User: The target is universal stress protein UspA from Micrococcaceae, possibly just one domain of it: MRIPDKKLRTVVLGYVLSPLGHAALEAAITECARRDAKLLVINSTRADRTVDKNYAFSDDLATLHSILQESGVTYEVRQFVSEQLASDDVIEAADEVDAELIVIGVRRRSPVGKMLMGSDSQRILLQADCNVLAVKA

The starting minibinder is: GKEEKIIEIKKQIIENQKKKGKLQIILKKVLAQIKKTPDKNSKLYKKLAKEYRKLQIKISRTNTEIYQLKWELKKALQ

The predicted pose of the binder on its target:
């Protein structure tokens, strides 16, 4: 007997190339496994870069894809150059796919020794229509 | 068999690499049109920007397919 396809829930990850982004990626993979969900990874670069600079990310993309492949998660990566803020790209993608969760990385401490949330993280927390998991690095 | 699966995976990788290349050519053409459209509030600019974003998503999906096929190939060769 054939098992019917089921609608997969979606977790959206706002991904940056940094240790902060790696921590968020690992948390997003864990959440997808817990929820039996697929992962939509959003990586935006500001529009002040040329299209040719997008090819300079190929080695970083290979590492991201290797991690995702090893995890077994069902995933999609969207990488693009954008005129808008990275937070807006994440929120827009989450709305498009009716995301169950947005995962983002936040710094544990600011230069002045207190936890400060960046403007992109703050916008996502305030404007997203779904739950947000803020991962401290 | 196993050899037929490997040949098919390699064929699909090549096909997707060709698809990516064609999409990248179109993306560059749309970018050139955007650069010729100085009024960012115009309907034309907004239409071109939307097309540019759609193309970037298509290229990203093609990239994901290529990486998935390469991983399948690695497993098939083990």
């Amino acid at each position: 007997m054939r098992i019917p396809d089921k609608k997969l829930r979606t977790v959206v990850l706002g991904y940056v190339l940094s240790p902060l982004g790696h921590a968020a990626l690992e948390a997003a993979i864990t959440e997808c496994a817990r929820r039996d969900a697929k992962l939509l990874v959003i990586n935006s670069t500001r529009a002040d870069r040329t299209v040719d600079k997008n090819y300079a990310f190929s080695d970083d993309l290979a590492t991201l894809h290797s991690i995702l492949q090893e995890s077994g998660v069902t995933y999609e990566v969207r990488q693009f150059v954008s005129e808008q803020l990275a937070s807006d790209d994440v929120i827009e993608a989450a709305d498009e796919v009716d995301a169950e969760l947005i995962v983002i990385g936040v710094r544990r401490r600011s230069p002045v020794g207190k936890m400060l949330m960046g403007s992109d993280s703050q916008r996502i927390l305030l404007q997203a229509d779904c739950n947000v998991l803020a991962v401290k690095a | 068999g196993k050899e037929e699966k490997i040949i098919e995976i390699k064929k699909q990788i090549i096909e997707n690499q060709k698809k990516k290349g064609k999409l990248q050519i179109i993306l560059k053409k749309v970018l050139a049109q955007i650069k010729k459209t100085p009024d960012k509030n115009s309907k034309l600019y907004k239409k071109l920007a939307k097309e540019y974003r759609k193309l970037q998503i298509k290229i990203s999906r093609t990239n994901t397919e290529i990486y998935q096929l390469k991983w399948e190939l690695k497993k098939a060769l083990q």

Where do they meet?

Advisor: The binder's second helix lies along the target strand from Glu76 to Ser82. Around that strand are a loop bearing Glu83, a helix bearing His65 and Gln69, and an acidic helical stretch with Asp89, Glu92 and Glu96. All structures and binding effects here are computed, and only experiments could confirm them.

User: What does T64N do in the binder's second helix?

Advisor: It outperforms the starting design in silico. Thr64 rests against the target's His65 and Tyr75, whereas Asn64 contacts target Val77 and hydrogen bonds to its backbone. The longer amide side chain probably suits the strand's exposed edge. This variant becomes the baseline.

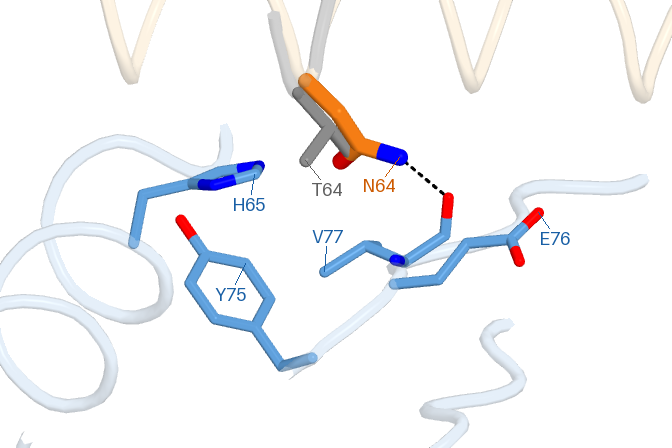
T64N beside target His65, Tyr75, Glu76 and Val77, with the old side chain gray, the new one orange and target residues blue. In every panel, a dashed line is a polar contact in that particular model; the text follows the consensus of the predictions, so the two can differ.

User: What about R53Q with I57F?

Advisor: The pair is predicted to be severely damaging. Arg53 forms salt bridges with target Asp89 and Glu92, and both it and Ile57 lie against target Phe80. The variant docks differently, with Gln53 on target Arg34 and Phe57 grazing Thr30. Lost charge or added bulk could be responsible.

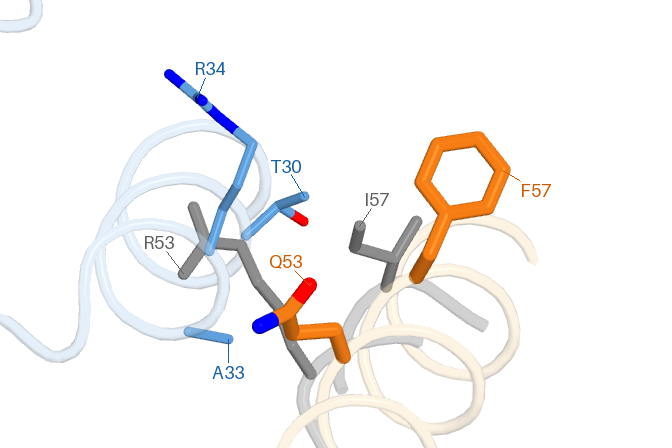
R53Q and I57F near target Thr30, Ala33 and Arg34, with the old binder laid onto the new pose.

User: How does Q56N fare?

Advisor: It is far inferior by the score. Like Gln56, Asn56 touches target Phe80 and hydrogen bonds to the Val81 backbone. But the binder shifts: its Tyr52 settles onto Val81, and its Arg53 loses target Asp89. The shorter side chain may keep its bond only by pulling the helix out of place.

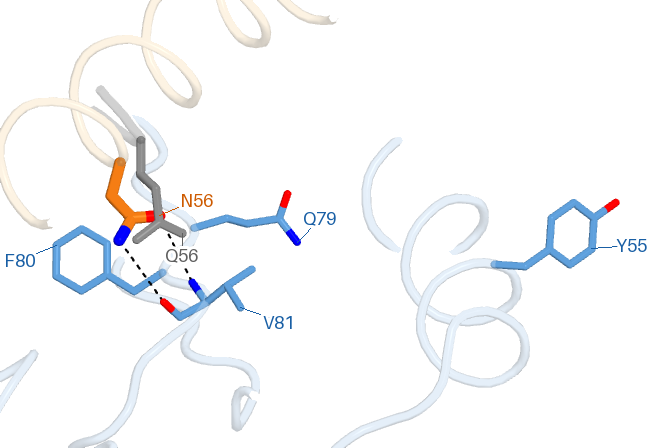
Q56N with target Gln79, Phe80 and Val81.

User: And Y52R together with I57R?

Advisor: This variant underperforms badly in silico. Position 52 trades a glancing touch on target Val81 for contact with Ser82. Position 57 leaves target Phe80 and forms a salt bridge with Glu96, but presses against the positively charged Arg78. Binder Arg53, Ser60 and Arg61 also lose their packing on target Phe80, Arg78 and Glu76, respectively. Repulsion is plausible, though this variant cannot separate the changes.

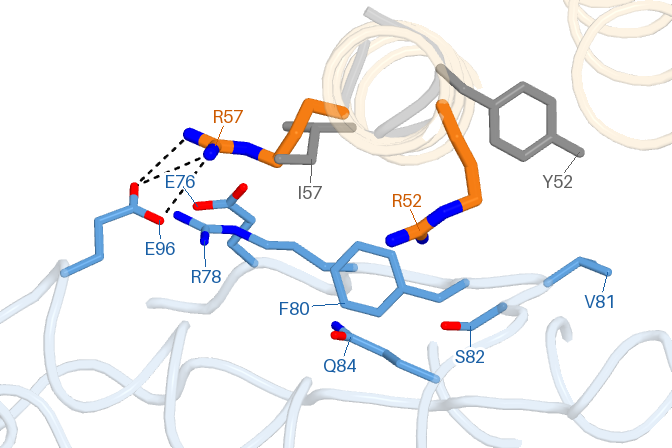
Y52R and I57R with target Arg78, Phe80, Val81, Ser82 and Glu96.

User: What happens with N64L?

Advisor: It is predicted to diminish binding. Leucine sits against target His65 and Tyr75, as threonine does, and cannot make asparagine's hydrogen bond to the Val77 backbone. Binder Arg61 also stops packing against target Glu76. Nonpolar contact seems a poor substitute for that bond.

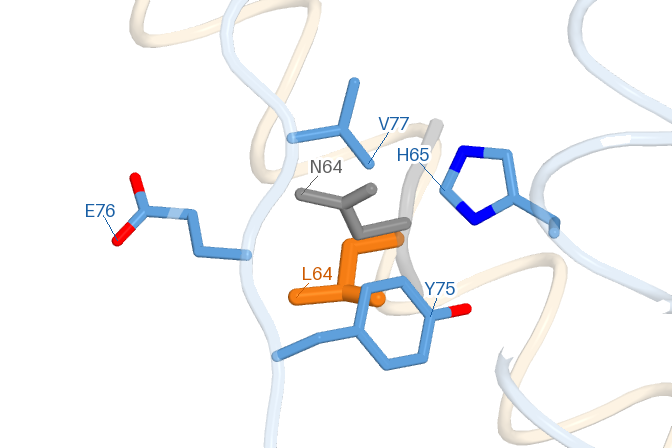
N64L with target His65, Tyr75, Glu76 and Val77.

User: And W71Y, further along that helix?

Advisor: The change is predicted to be tolerated, with no real gain. Either ring rests on target Gln69, so the smaller aromatic appears sufficient. The baseline keeps Trp71.

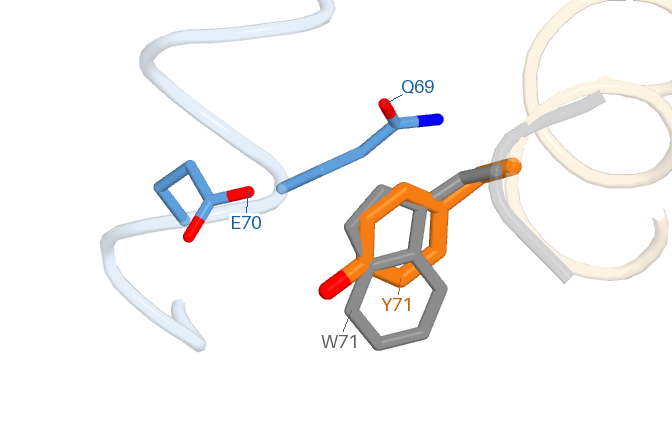
W71Y with target Gln69 and Glu70.

User: What does N64K do?

Advisor: By the score, it is greatly inferior. The bond to target Val77 disappears and the binder adopts another pose, with Lys64 against target Phe80 and paired with Glu92. A long, charged side chain apparently cannot stand in for the short amide at the strand edge.

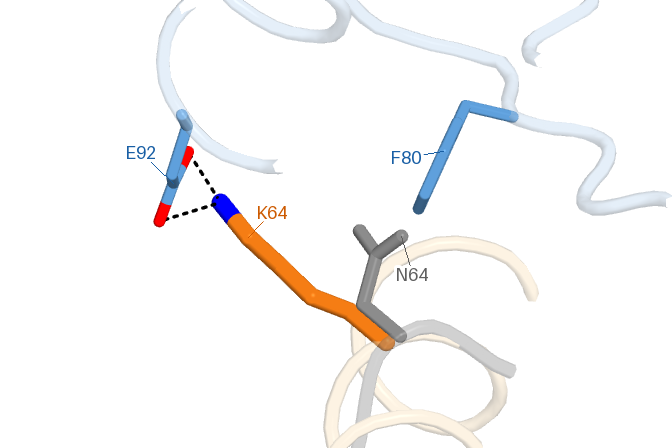
N64K near target Phe80 and Glu92, with the old binder laid onto the new pose.

User: How about K40R, in the binder's loop?

Advisor: It performs about level with the baseline in silico. Lysine and arginine each form a salt bridge with target Glu83, so either positive group seems to serve. Lys40 stays.

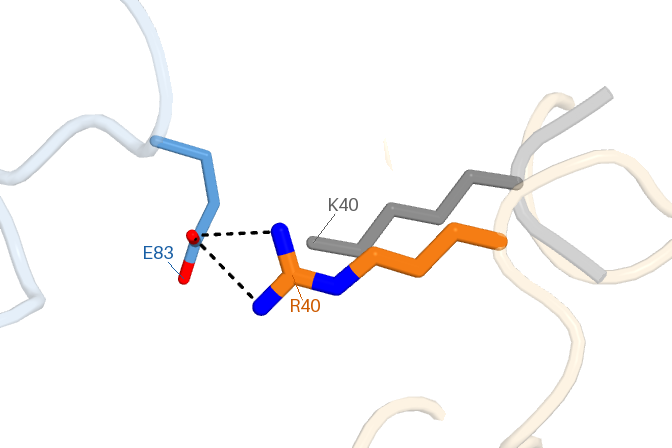
K40R with target Glu83.

User: What about L31V, in the first helix?

Advisor: It is predicted to diminish binding sharply. Leu31 touches target Val51 in the starting design, but neither it in the baseline nor Val31 holds a lasting target contact. Binder Ile57 does lose target Phe80. Valine is smaller and less suited to helices, so it may unsettle the binder's own structure.

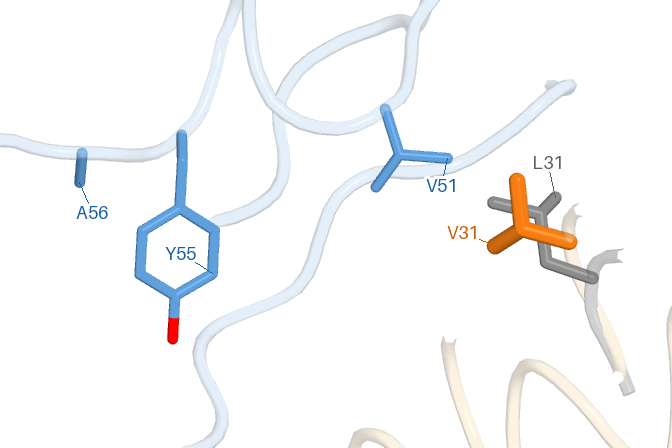
L31V with target Val51, Tyr55 and Ala56.

User: And K20R with K28M, in the same helix?

Advisor: Together they underperform in silico. Neither position consistently touches the target, before or after, so the contacts leave this unexplained.

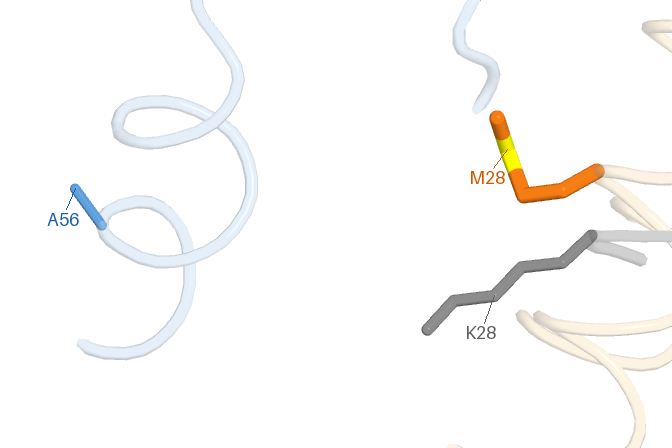
K28M with target Ala56.

User: What does K75L do, near the binder's end?

Advisor: Its predicted effect is neutral. Neither lysine nor leucine engages the target persistently, which fits a position outside the interface. The baseline keeps Lys75.

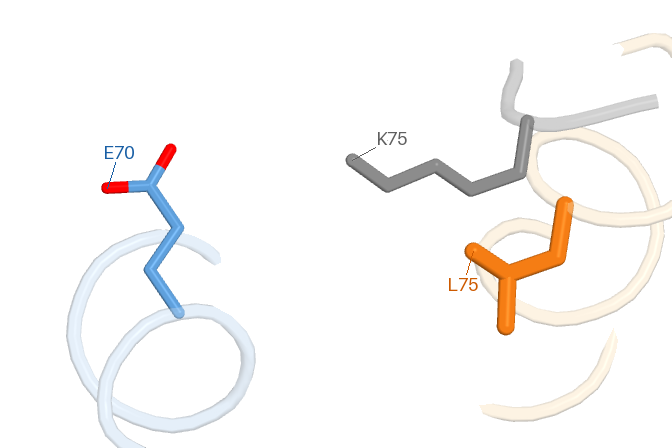
K75L with target Glu70.

User: How do K20Y and Y45R fare together?

Advisor: The combination is predicted to be advantageous. Position 20, in the first helix, still has no stable target contact. In the second helix, Tyr45 only brushes target Glu83, while Arg45 forms a salt bridge with it. That pairing is the likelier explanation, though neither change is tested alone. Both join T64N in the baseline.

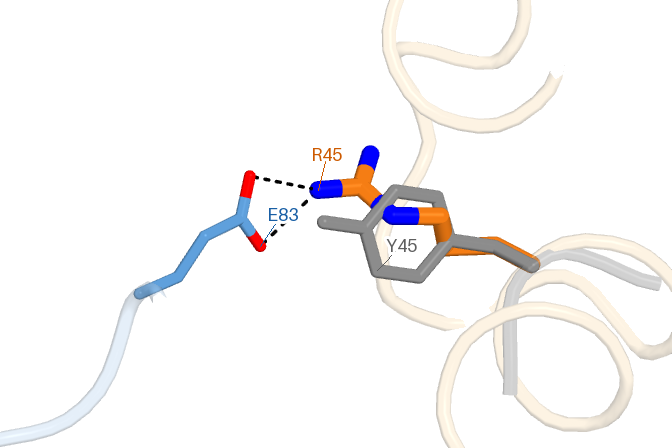
Y45R with target Glu83.

User: What about Y67N?

Advisor: It is inferior by the score. Tyr67 covers Leu61, Ala62 and His65 on the target helix, while Asn67 reaches only His65. The backbone hydrogen bond with target Gln69 survives, so the loss probably reflects the missing ring's packing.

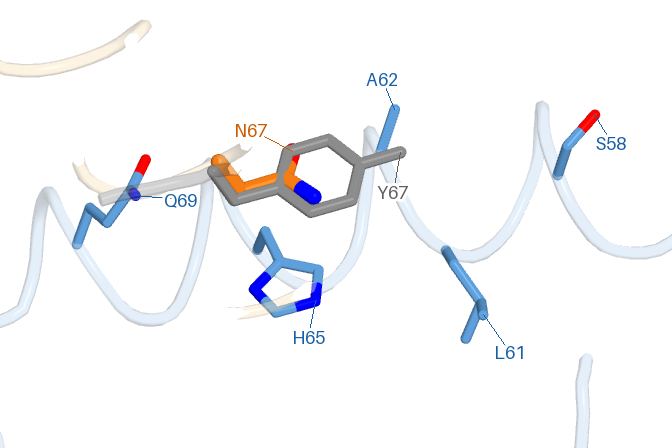
Y67N with target Leu61, Ala62, His65 and Gln69.

User: And S60I with R61K?

Advisor: The predictions rate this pair as highly damaging. In the baseline, Ser60 fits against target Arg78 and hydrogen bonds to the Gln79 backbone, while Arg61 forms a salt bridge with target Glu76 despite lying near Arg78. The variant yields no reliable placement, so its contacts are unknown. Isoleucine lacks serine's hydroxyl and may crowd the strand, but lysine could also contribute.

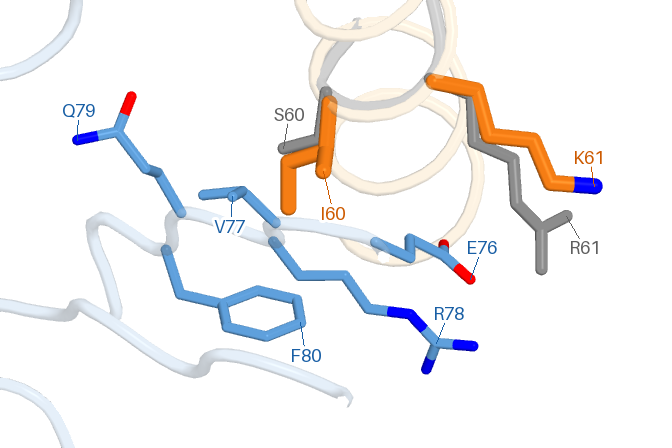
S60I and R61K near target Glu76, Arg78 and Gln79, with the variant laid onto the earlier design's pose.

User: What happens with R61F and Y67H?

Advisor: This variant underperforms in silico, and its pose shifts. Phe61 gives up the salt bridge with target Glu76 and finds no regular partner. His67 retains target Ala62, His65 and the backbone bond with Gln69, but misses target Leu61. Either loss could matter.

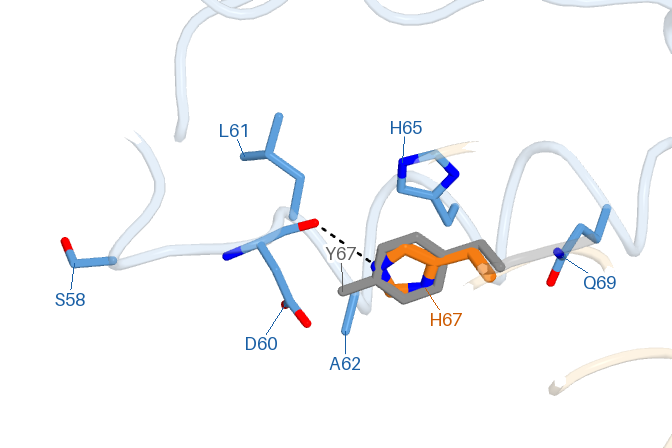
Y67H with target Leu61, Ala62, His65 and Gln69.

User: What does Y52R do alone?

Advisor: It is predicted to boost binding and is carried forward. Arg52 lies against target Ser82, where tyrosine only skims Val81. Binder Arg53 gains a salt bridge with target Glu96, although it also nears the like-charged Arg78. This suggests that I57R is the harmful part of the earlier pair, with the caveat that the baselines differ.

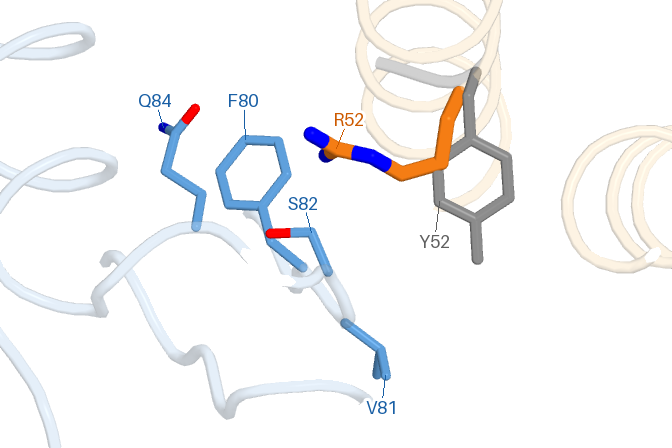
Y52R with target Phe80, Val81, Ser82 and Gln84.

User: Which design is best overall?

Advisor: That variant, carrying K20Y, Y45R, Y52R and T64N, is far superior to the start by the score, and its interface is predicted with confidence.

Its sequence is: GKEEKIIEIKKQIIENQKKYGKLQIILKKVLAQIKKTPDKNSKLRKKLAKERRKLQIKISRTNNEIYQLKWELKKALQ

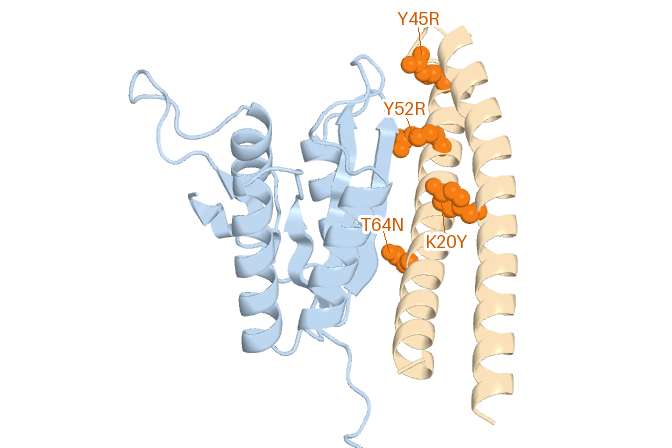
The final complex, with the target pale blue, the binder pale orange and side chains that differ from the start as orange spheres.

User: What does this target want from a binder?

Advisor: The predictions favor a helix whose polar side chains bond to the target strand's backbone: Gln56 to Val81, the small Ser60 to Gln79, and Asn64 to Val77. Binder Arg53, Gln56 and the hydrophobic Ile57 gather on target Phe80. Tyr67 supplies a broad ring against the target helix, and either tryptophan or tyrosine suits position 71.

They also favor positive side chains facing the target's acids, with Arg45 at Glu83, Arg53 at Glu92 and Glu96, and Arg61 at Glu76, along with Arg52 against target Ser82.

They disfavor shortening binder residues 31, 56 or 67, and placing leucine or lysine at 64. On the less certain evidence of paired changes, they also argue against removing the charge at 53 or 61, adding bulk at 60, or putting phenylalanine or arginine at 57, beside the target's Phe80 and Arg78.